Engineer: The target is an Actinomycetes 8-oxo-dGTP diphosphatase: MRTDLPRGAVAIITNSKGELLLHLRDDIPSIAWPGHWSVLGGGCDPGEHPRRAIVRELREEAGLTITRLEELCEVFDEHGSGQLITVYAANWDGDAALLPLSEGAKLSWVAPGQLDTLTIPPFIRTAIDRYLAARP

The starting binder is a nanobody: EVKLVESGGGLVQPGGSLRLSCAASGSLFSRLTVGWYRQTPGKQRDLVADIAAIGVTRYGDSVKGRFTISRDNTKNTVYLQMNSLKPEDTAVYYCYGKYGWDPPYWGQGTQVTVSS

Here is the predicted structure of the unmutated complex.
Amino acid sequence: MRTDLPRGAVAIITNSKGELLLHLRDDIPSIAWPGHWSVLGGGCDPGEHPRRAIVRELREEAGLTITRLEELCEVFDEHGSGQLITVYAANWDGDAALLPLSEGAKLSWVAPGQLDTLTIPPFIRTAIDRYLAARP
Amino acid sequence: EVKLVESGGGLVQPGGSLRLSCAASGSLFSRLTVGWYRQTPGKQRDLVADIAAIGVTRYGDSVKGRFTISRDNTKNTVYLQMNSLKPEDTAVYYCYGKYGWDPPYWGQGTQVTVSS
């Protein structure tokens, strides 16, 4: 039963060009998935619904206030954080280089065709692939 | 790799003030959201305040306007200034740090007691 698992939320954020907002996680051994490219997000606080968590995490990690979030699916980070992750989608057309960087070494727009050149946690890649398959 | 050590707790009269400090070991501090939760016996930990690496702050409803969180990345330390203390603020205060969706790091806790 998935309700026993710790919960988290991530957001697949795309711009009007169809690029994905990804960040490069710090390459530090003590964190999950060091040096991997991922989407923005984080764990839920105690009692916090994943939708509230993702709104909060976007503000905390990148200073983003995003009002329209679509829930897409759930994925499980079995080999990292052990969390059941709710995946959201949102649109934002800003300049990634201007965002404050609170977590990770780099925050970039990435075209879908470039994803295979990046090292991405399997559960995050699954979420991205599902998102892309649902879009024409 | 991150170790969190709280200080500054103690006994104070209602209306008084305390300043909590939490010192972190390791190089990750400047990348963390850091702050405090508090816990009374038999209850879940409640958010008191936290501050993201970029400076975004968050406060629990019962402490907003009375408590102020700040951080000093050069000292790997987060501070909680607690003013206008009430008996209801009596709890163990736990420092925490969080890197994205990783499990949070927790301190051992420091007791704050507000009693006349």
């Amino acid at each position: 039963m998935r309700t026993d698992l710790p919960r988290g939320a991530v957001a697949i954020i795309t711009n009007s060009k169809g690029e994905l907002l990804l960040h490069l996680r710090d390459d530090i051994p003590s964190i999950a998935w060091p040096g991997h490219w991922s989407v923005l997000g984080g764990g839920c606080d105690p009692g916090e619904h994943p939708r509230r968590a993702i709104v909060r995490e976007l503000r905390e990690e990148a200073g983003l206030t995003i009002t329209r979030l679509e829930e897409l699916c759930e994925v499980f980070d079995e080999h990292g954080s052990g969390q059941l992750i709710t995946v959201y989608a949102a649109n934002w057309d800003g300049d990634a280089a201007l965002l404050p960087l609170s977590e990770g070494a780099k925050l970039s727009w990435v075209a879908p065709g470039q994803l295979d050149t990046l090292t991405i946690p399997p559960f995050i890649r699954t979420a991205i692939d599902r998102y892309l398959a649902a879009r024409p | 790799e991150v170790k969190l050590v709280e200080s500054g707790g103690g006994l104070v009269q209602p209306g008084g003030s305390l300043r909590l400090s939490c010192a972190a070991s390791g190089s990750l501090f400047s990348r963390l959201t850091v702050g405090w939760y508090r816990q009374t016996p038999g209850k879940q930990r409640d958010l008191v305040a936290d501050i993201a690496a970029i400076g975004v702050t968050r406060y629990g409803d019962s402490v907003k306007g009375r408590f102020t969180i700040s951080r000093d990345n050069t000292k790997n330390t987060v501070y909680l200034q607690m003013n206008s203390l009430k008996p209801e603020d009596t709890a163990v205060y736990y420092c925490y740090g969080k890197y994205g969706w990783d499990p949070p790091y927790w301190g051992q806790g420091t007791q704050v007691t507000v009693s006349s």

How does it sit?

Analyst: All structures and outcomes here are computed, not measured. Numbering is sequential along each chain, without an antibody scheme. In the binder's CDR3 loop, Tyr99, Trp101 and Asp102 gather around target Arg25, while Lys98 pairs with target Asp45 and Glu57. CDR1 reaches target Asp26, and CDR2 lies against target Glu60.

Engineer: Take Arg31→Glu + Arg58→Pro in the binder. Arg31 forms a salt bridge with target Asp26, and Arg58 with target Asp45 and Glu60. Is predicted binding more or less avid?

Analyst: Far less avid, it seems, with no reliable pose. Glutamate may repel target Asp26 and proline may distort the backbone, but their effects cannot be separated.

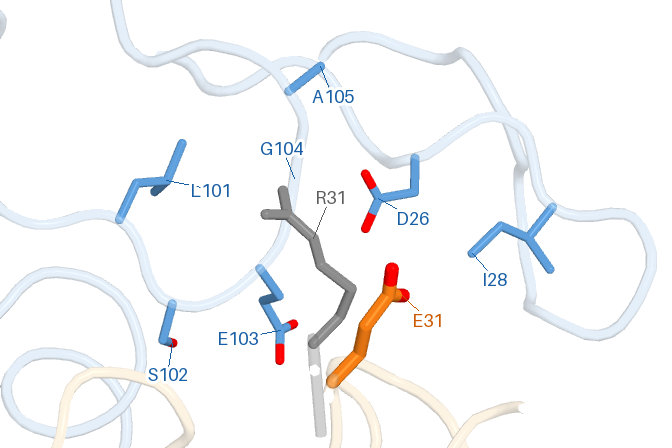
Arg31→Glu near target Asp26 and Gly104, with the old side chain gray, the new one orange and target residues blue. The close-ups each come from a single predicted structure, whose polar contacts are dashed; some don't hold up in repeat predictions, and the text doesn't count them.

Engineer: Consider Arg58→Gln + Asp102→Tyr. Besides Arg58's bridges, this involves Asp102's pairing with target Arg25. Would the modelled hold be firmer?

Analyst: No, much less firm, and the model cannot place the binder. Both replacements are neutral, so lost charge pairing is a plausible cause.

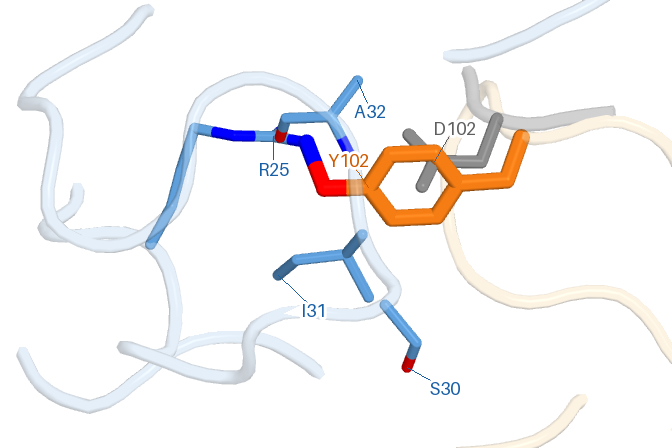
Asp102→Tyr near target Arg25, Ile31 and Ala32.

Engineer: Does Arg58→Asn alone, beside target Asp45 and Glu60, strengthen predicted binding?

Analyst: No, it is predicted to weaken, and the pose is uncertain. Short, neutral asparagine probably cannot span the two acids as arginine does.

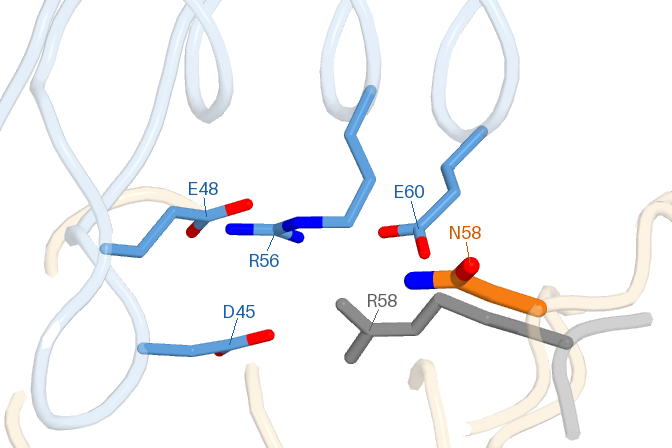
Arg58→Asn near target Asp45, Arg56 and Glu60.

Engineer: After Arg31→Tyr + Ile54→Val, how well should it bind? Arg31 meets target Asp26, and Ile54 rests against target Glu60, Pro100 and Ser102.

Analyst: Far less well, by prediction, with no dependable placement. Losing a salt bridge and trimming a packing side chain could both contribute.

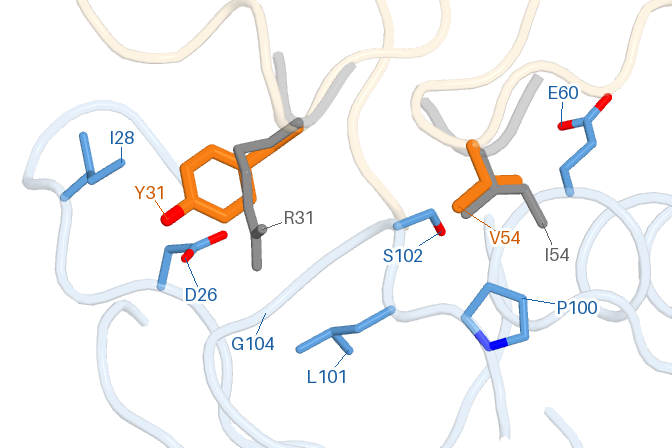
Arg31→Tyr + Ile54→Val, overlaid on the earlier pose, near target Asp26, Glu60 and Pro100.

Engineer: Does Arg31→Phe alone leave predicted binding intact? The arginine also hydrogen-bonds to the backbone of target Gly104.

Analyst: No, it severely impairs predicted binding, and no clear pose emerges. A phenyl ring supplies neither charge nor a hydrogen-bond donor, which this polar patch seems to need.

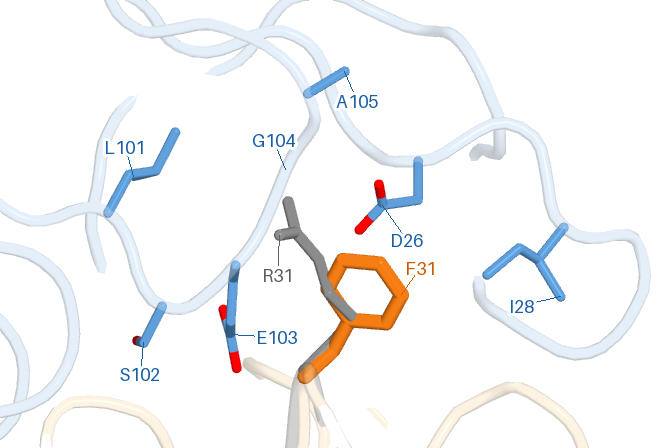
Arg31→Phe near target Asp26, Ser102 and Gly104.

Engineer: What about Arg31→Tyr + Tyr99→Val + Tyr105→Ile? Arg31 and Tyr99 both engage target Asp26, and Tyr105 hydrogen-bonds to target Ser30's backbone. More or less avid?

Analyst: Far less avid in the prediction, with the pose unresolved. Removing two partners of target Asp26 may be responsible, though no mutation is isolated.

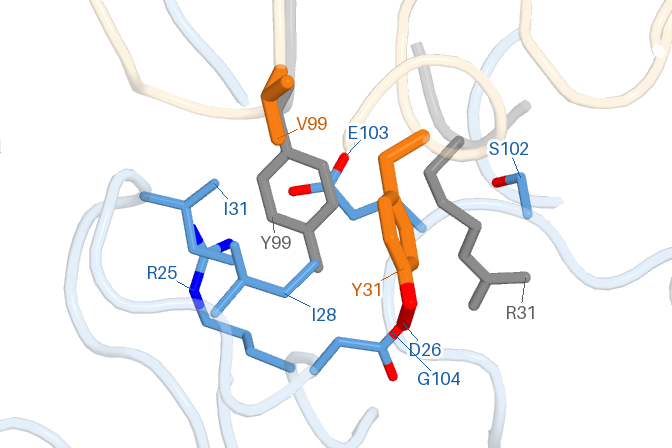
Arg31→Tyr + Tyr99→Val near target Arg25, Asp26 and Ile31.

Engineer: Ser27→Gly changes a CDR1 residue with no stable target contact. Would the modelled hold be firmer?

Analyst: Yes, it is predicted to be firmer, and this becomes the working design. Gly27 makes no stable contact either, but binder Arg31 gains a hydrogen bond to target Glu103's backbone, and binder Ile54 reaches target Ala62 and Leu101. Some other contacts with target Ser102 and Glu103 disappear. Glycine's flexibility may let the loop settle differently.

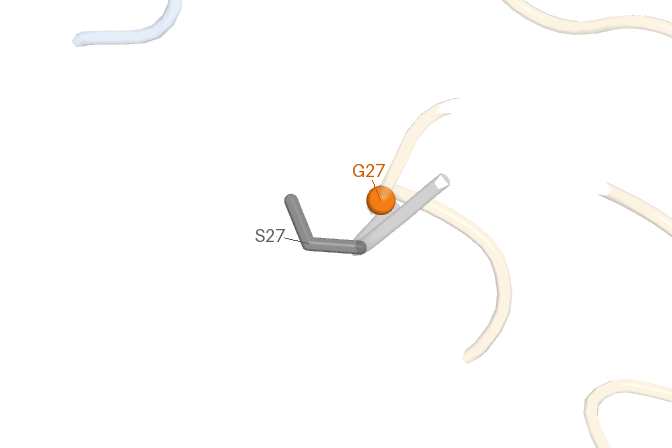
Ser27→Gly, with no target residue near enough to draw.

Engineer: Does Val56→Ile + Gly100→Gln strengthen predicted binding? Val56 grazes target Arg59, and Gly100 shares a backbone hydrogen bond with target Gly43.

Analyst: Yes, predicted binding strengthens, and both mutations are carried forward. Ile56 leans on target Arg59, while Gln100 keeps the backbone bond and hydrogen-bonds to target Arg25. Binder Trp101 loses contact with target Ile124, but the larger side chains plausibly fill unused space.

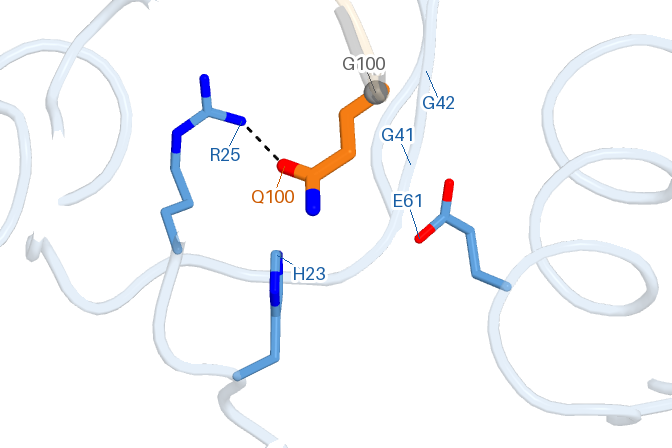
Gly100→Gln near target His23, Arg25 and Gly42.

Engineer: After Ile54→His, how well should it bind? The isoleucine lies against target Glu60 and Pro100 through Ser102.

Analyst: Much less well than the working design, the model suggests. His54 touches target Glu60 and Glu61 and hydrogen-bonds to the former's backbone, but leaves the target's Pro100 loop. Binder Arg31 also loses its bond to target Gly104. New polar contacts apparently cannot replace the nonpolar fit.

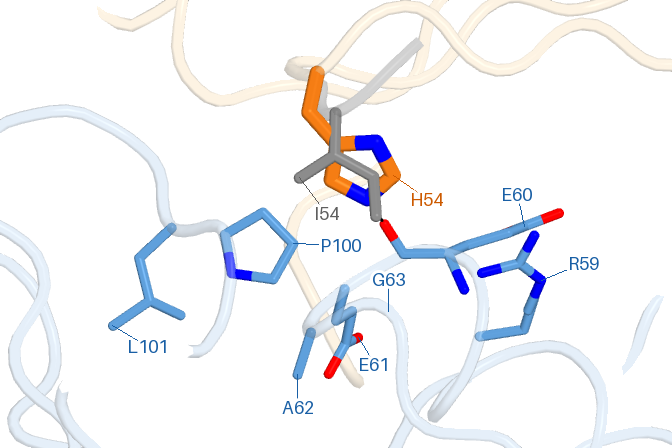
Ile54→His near target Glu60, Glu61 and Pro100.

Engineer: Does Ala52→Arg + Asp102→Trp leave predicted binding intact? Ala52 touches target Glu60, while Asp102 bonds to target Arg25 and Ala32.

Analyst: No, predicted binding suffers badly, with no trustworthy pose. Either bulky replacement might crowd the interface, and tryptophan cannot keep the salt bridge.

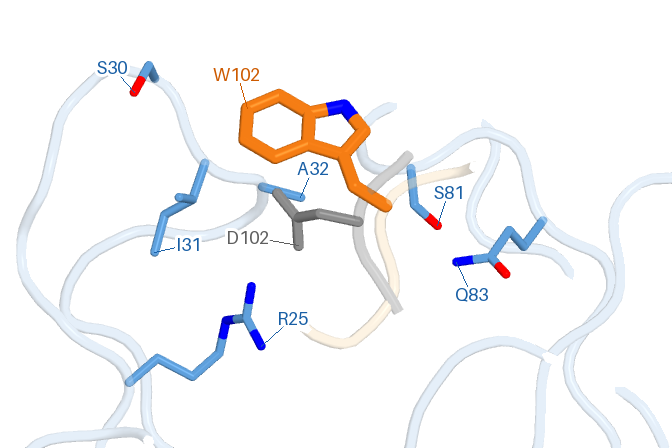
Asp102→Trp near target Arg25, Ile31 and Ala32.

Engineer: Take Leu32→Met + Pro104→Arg + Tyr105→Ile. The first two lack steady contacts, and Tyr105 now just brushes target Ser30 and Ile31. More or less avid?

Analyst: More avid, by prediction, so all three join the working design. Arg104 pairs with target Asp45 and hydrogen-bonds to target Cys44's backbone, despite the like charge of target Arg56 nearby. Binder Lys98 gains a bridge to target Glu60. Met32 and Ile105 make no lasting contact. Better charge pairing could explain the gain, but no single mutation can be credited.

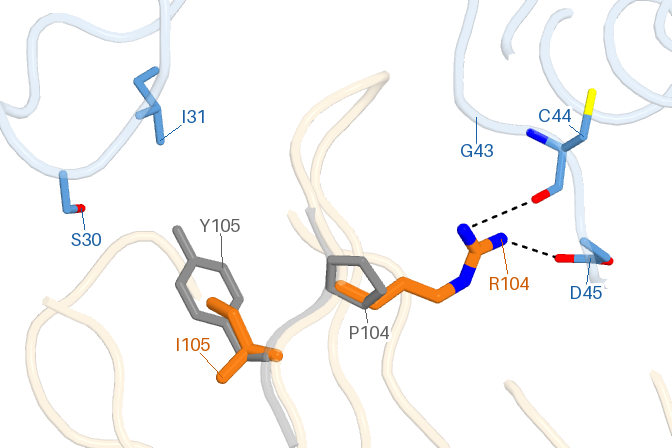
Pro104→Arg + Tyr105→Ile near target Ser30, Cys44 and Asp45.

Engineer: With Arg31→Asn + Ala53→Asp + Lys98→Arg, would the modelled hold be firmer? Arg31 now contacts target Asp26 and Ser102 through Ala105, Ala53 skims target Ser102, and Lys98 bridges target Asp45, Glu57 and Glu60.

Analyst: No, far less firm, and the model finds no convincing pose. Asparagine may be too short, aspartate adds negative charge near an acidic surface, and arginine may not fit lysine's space.

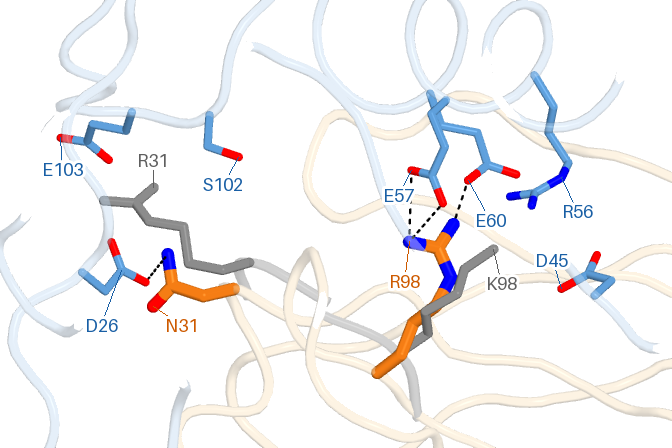
Arg31→Asn + Lys98→Arg near target Asp26, Asp45, Glu57 and Glu60.

Engineer: Does Arg31→Lys, amid those same contacts, strengthen predicted binding?

Analyst: No, it is predicted to be much weaker. Lys31 keeps the bridge to target Asp26 and the bond to target Gly104, but loses the hydrogen bonds to target Ser102 and Glu103. Charge alone seems insufficient, probably because arginine's branched tip can serve more partners at once.

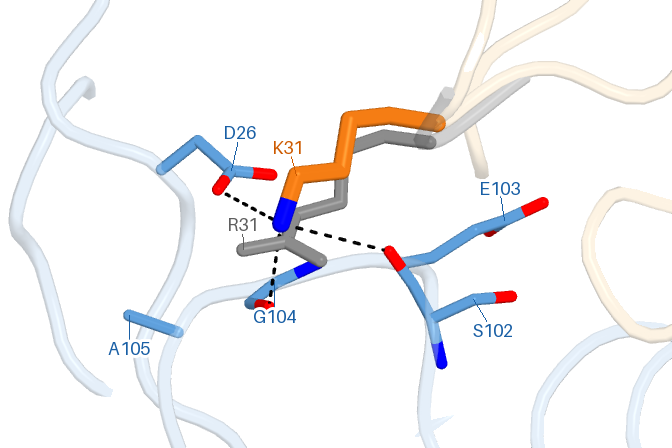
Arg31→Lys near target Asp26, Ser102, Glu103 and Gly104.

Engineer: After Arg58→Lys, how well should it bind? Arg58 still bridges target Asp45 and Glu60 and lies against target Arg56.

Analyst: Far less well, according to the prediction. Lys58 keeps all those contacts, so they do not explain the drop. Elsewhere, binder Ile54 loses target Leu101 and binder Gln100 loses its bond to target Gly43, perhaps reflecting a small shift.

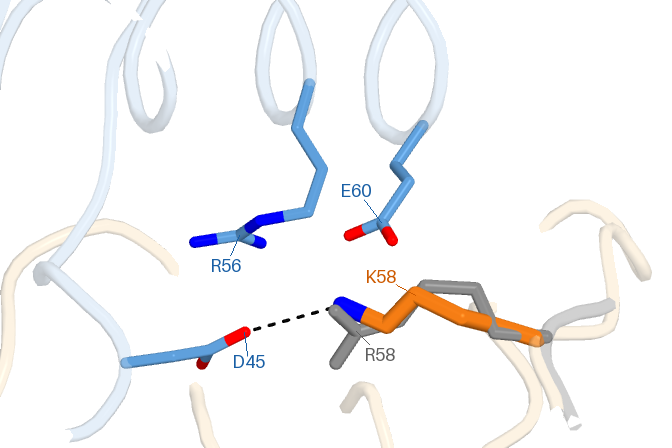
Arg58→Lys near target Asp45, Arg56 and Glu60.

Engineer: Does Thr33→Ser + Ile54→Thr + Tyr99→Phe leave predicted binding intact? Thr33 scarcely reaches target Glu60, Ile54 sits against target Glu60, Glu61, Pro100 and Leu101, and Tyr99 hydrogen-bonds to target Asp26.

Analyst: No, predicted binding falls sharply, and the placement is unreliable. Phenylalanine lacks tyrosine's hydroxyl and threonine offers less nonpolar surface than isoleucine, so modest changes may add up.

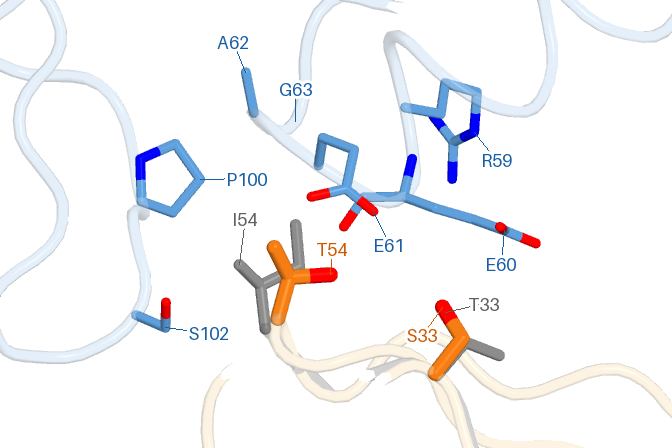
Thr33→Ser + Ile54→Thr, overlaid on the earlier pose, near target Glu60, Glu61 and Pro100.

Engineer: Gln100→Gly restores the starting residue, where glutamine touches target His23 and Arg25. More or less avid?

Analyst: Much less avid, the model indicates. Gly100 keeps the backbone bond to target Gly43 and adds one to target Glu103, but the side-chain contacts vanish, as do some made by CDR1. This single change suggests that glutamine itself matters in the working design.

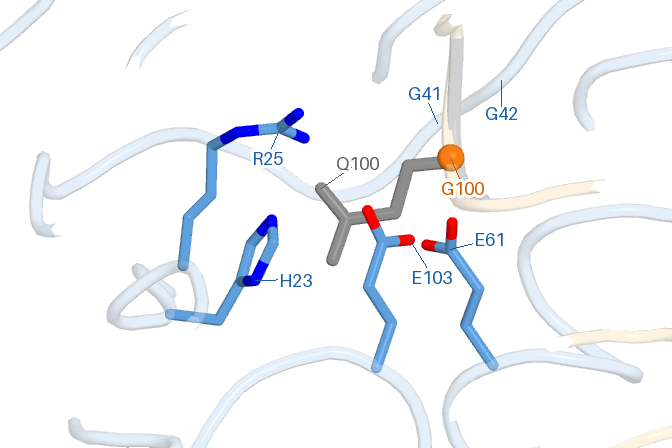
Gln100→Gly near target His23, Arg25 and Glu103.

Engineer: Which design comes out best overall?

Analyst: The one carrying Ser27→Gly + Leu32→Met + Val56→Ile + Gly100→Gln + Pro104→Arg + Tyr105→Ile, predicted to bind far better than the start, with a confidently modelled interface: EVKLVESGGGLVQPGGSLRLSCAASGGLFSRMTVGWYRQTPGKQRDLVADIAAIGITRYGDSVKGRFTISRDNTKNTVYLQMNSLKPEDTAVYYCYGKYQWDPRIWGQGTQVTVSS

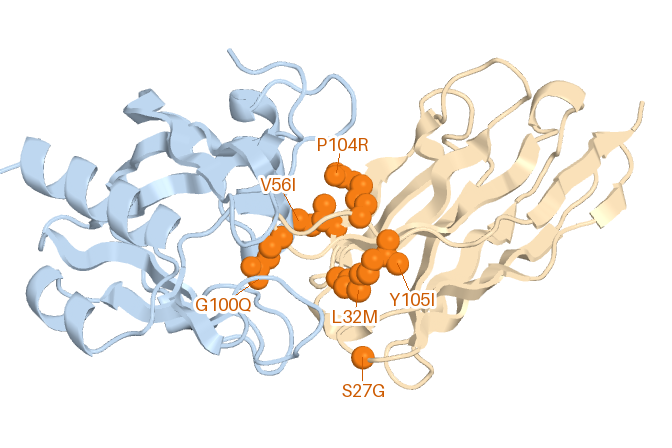
The final complex, with the target pale blue, the binder pale orange and side chains that differ from the start as orange spheres.

Engineer: What does this target want from a binder?

Analyst: The predictions favor arginine at binder position 31, for target Asp26 and the neighboring loop, and at 58, for target Asp45 and Glu60. They also favor nonpolar isoleucine at 54, against the target's Pro100 loop, and glutamine at 100, reaching target Arg25. Single mutations support each of these, as well as glycine at 27.

Binder Ile56 and Arg104 add contacts, though their support comes only from combined mutations. Binder Lys98, Tyr99, Trp101 and Asp102 supply charge pairing and aromatic packing in the model, but none is varied alone. The predictions argue against shortening or neutralizing the salt-bridging residues, putting polar side chains at 54, adding bulk at 52 and 102 together, or treating lysine as a substitute for arginine at 31 or 58.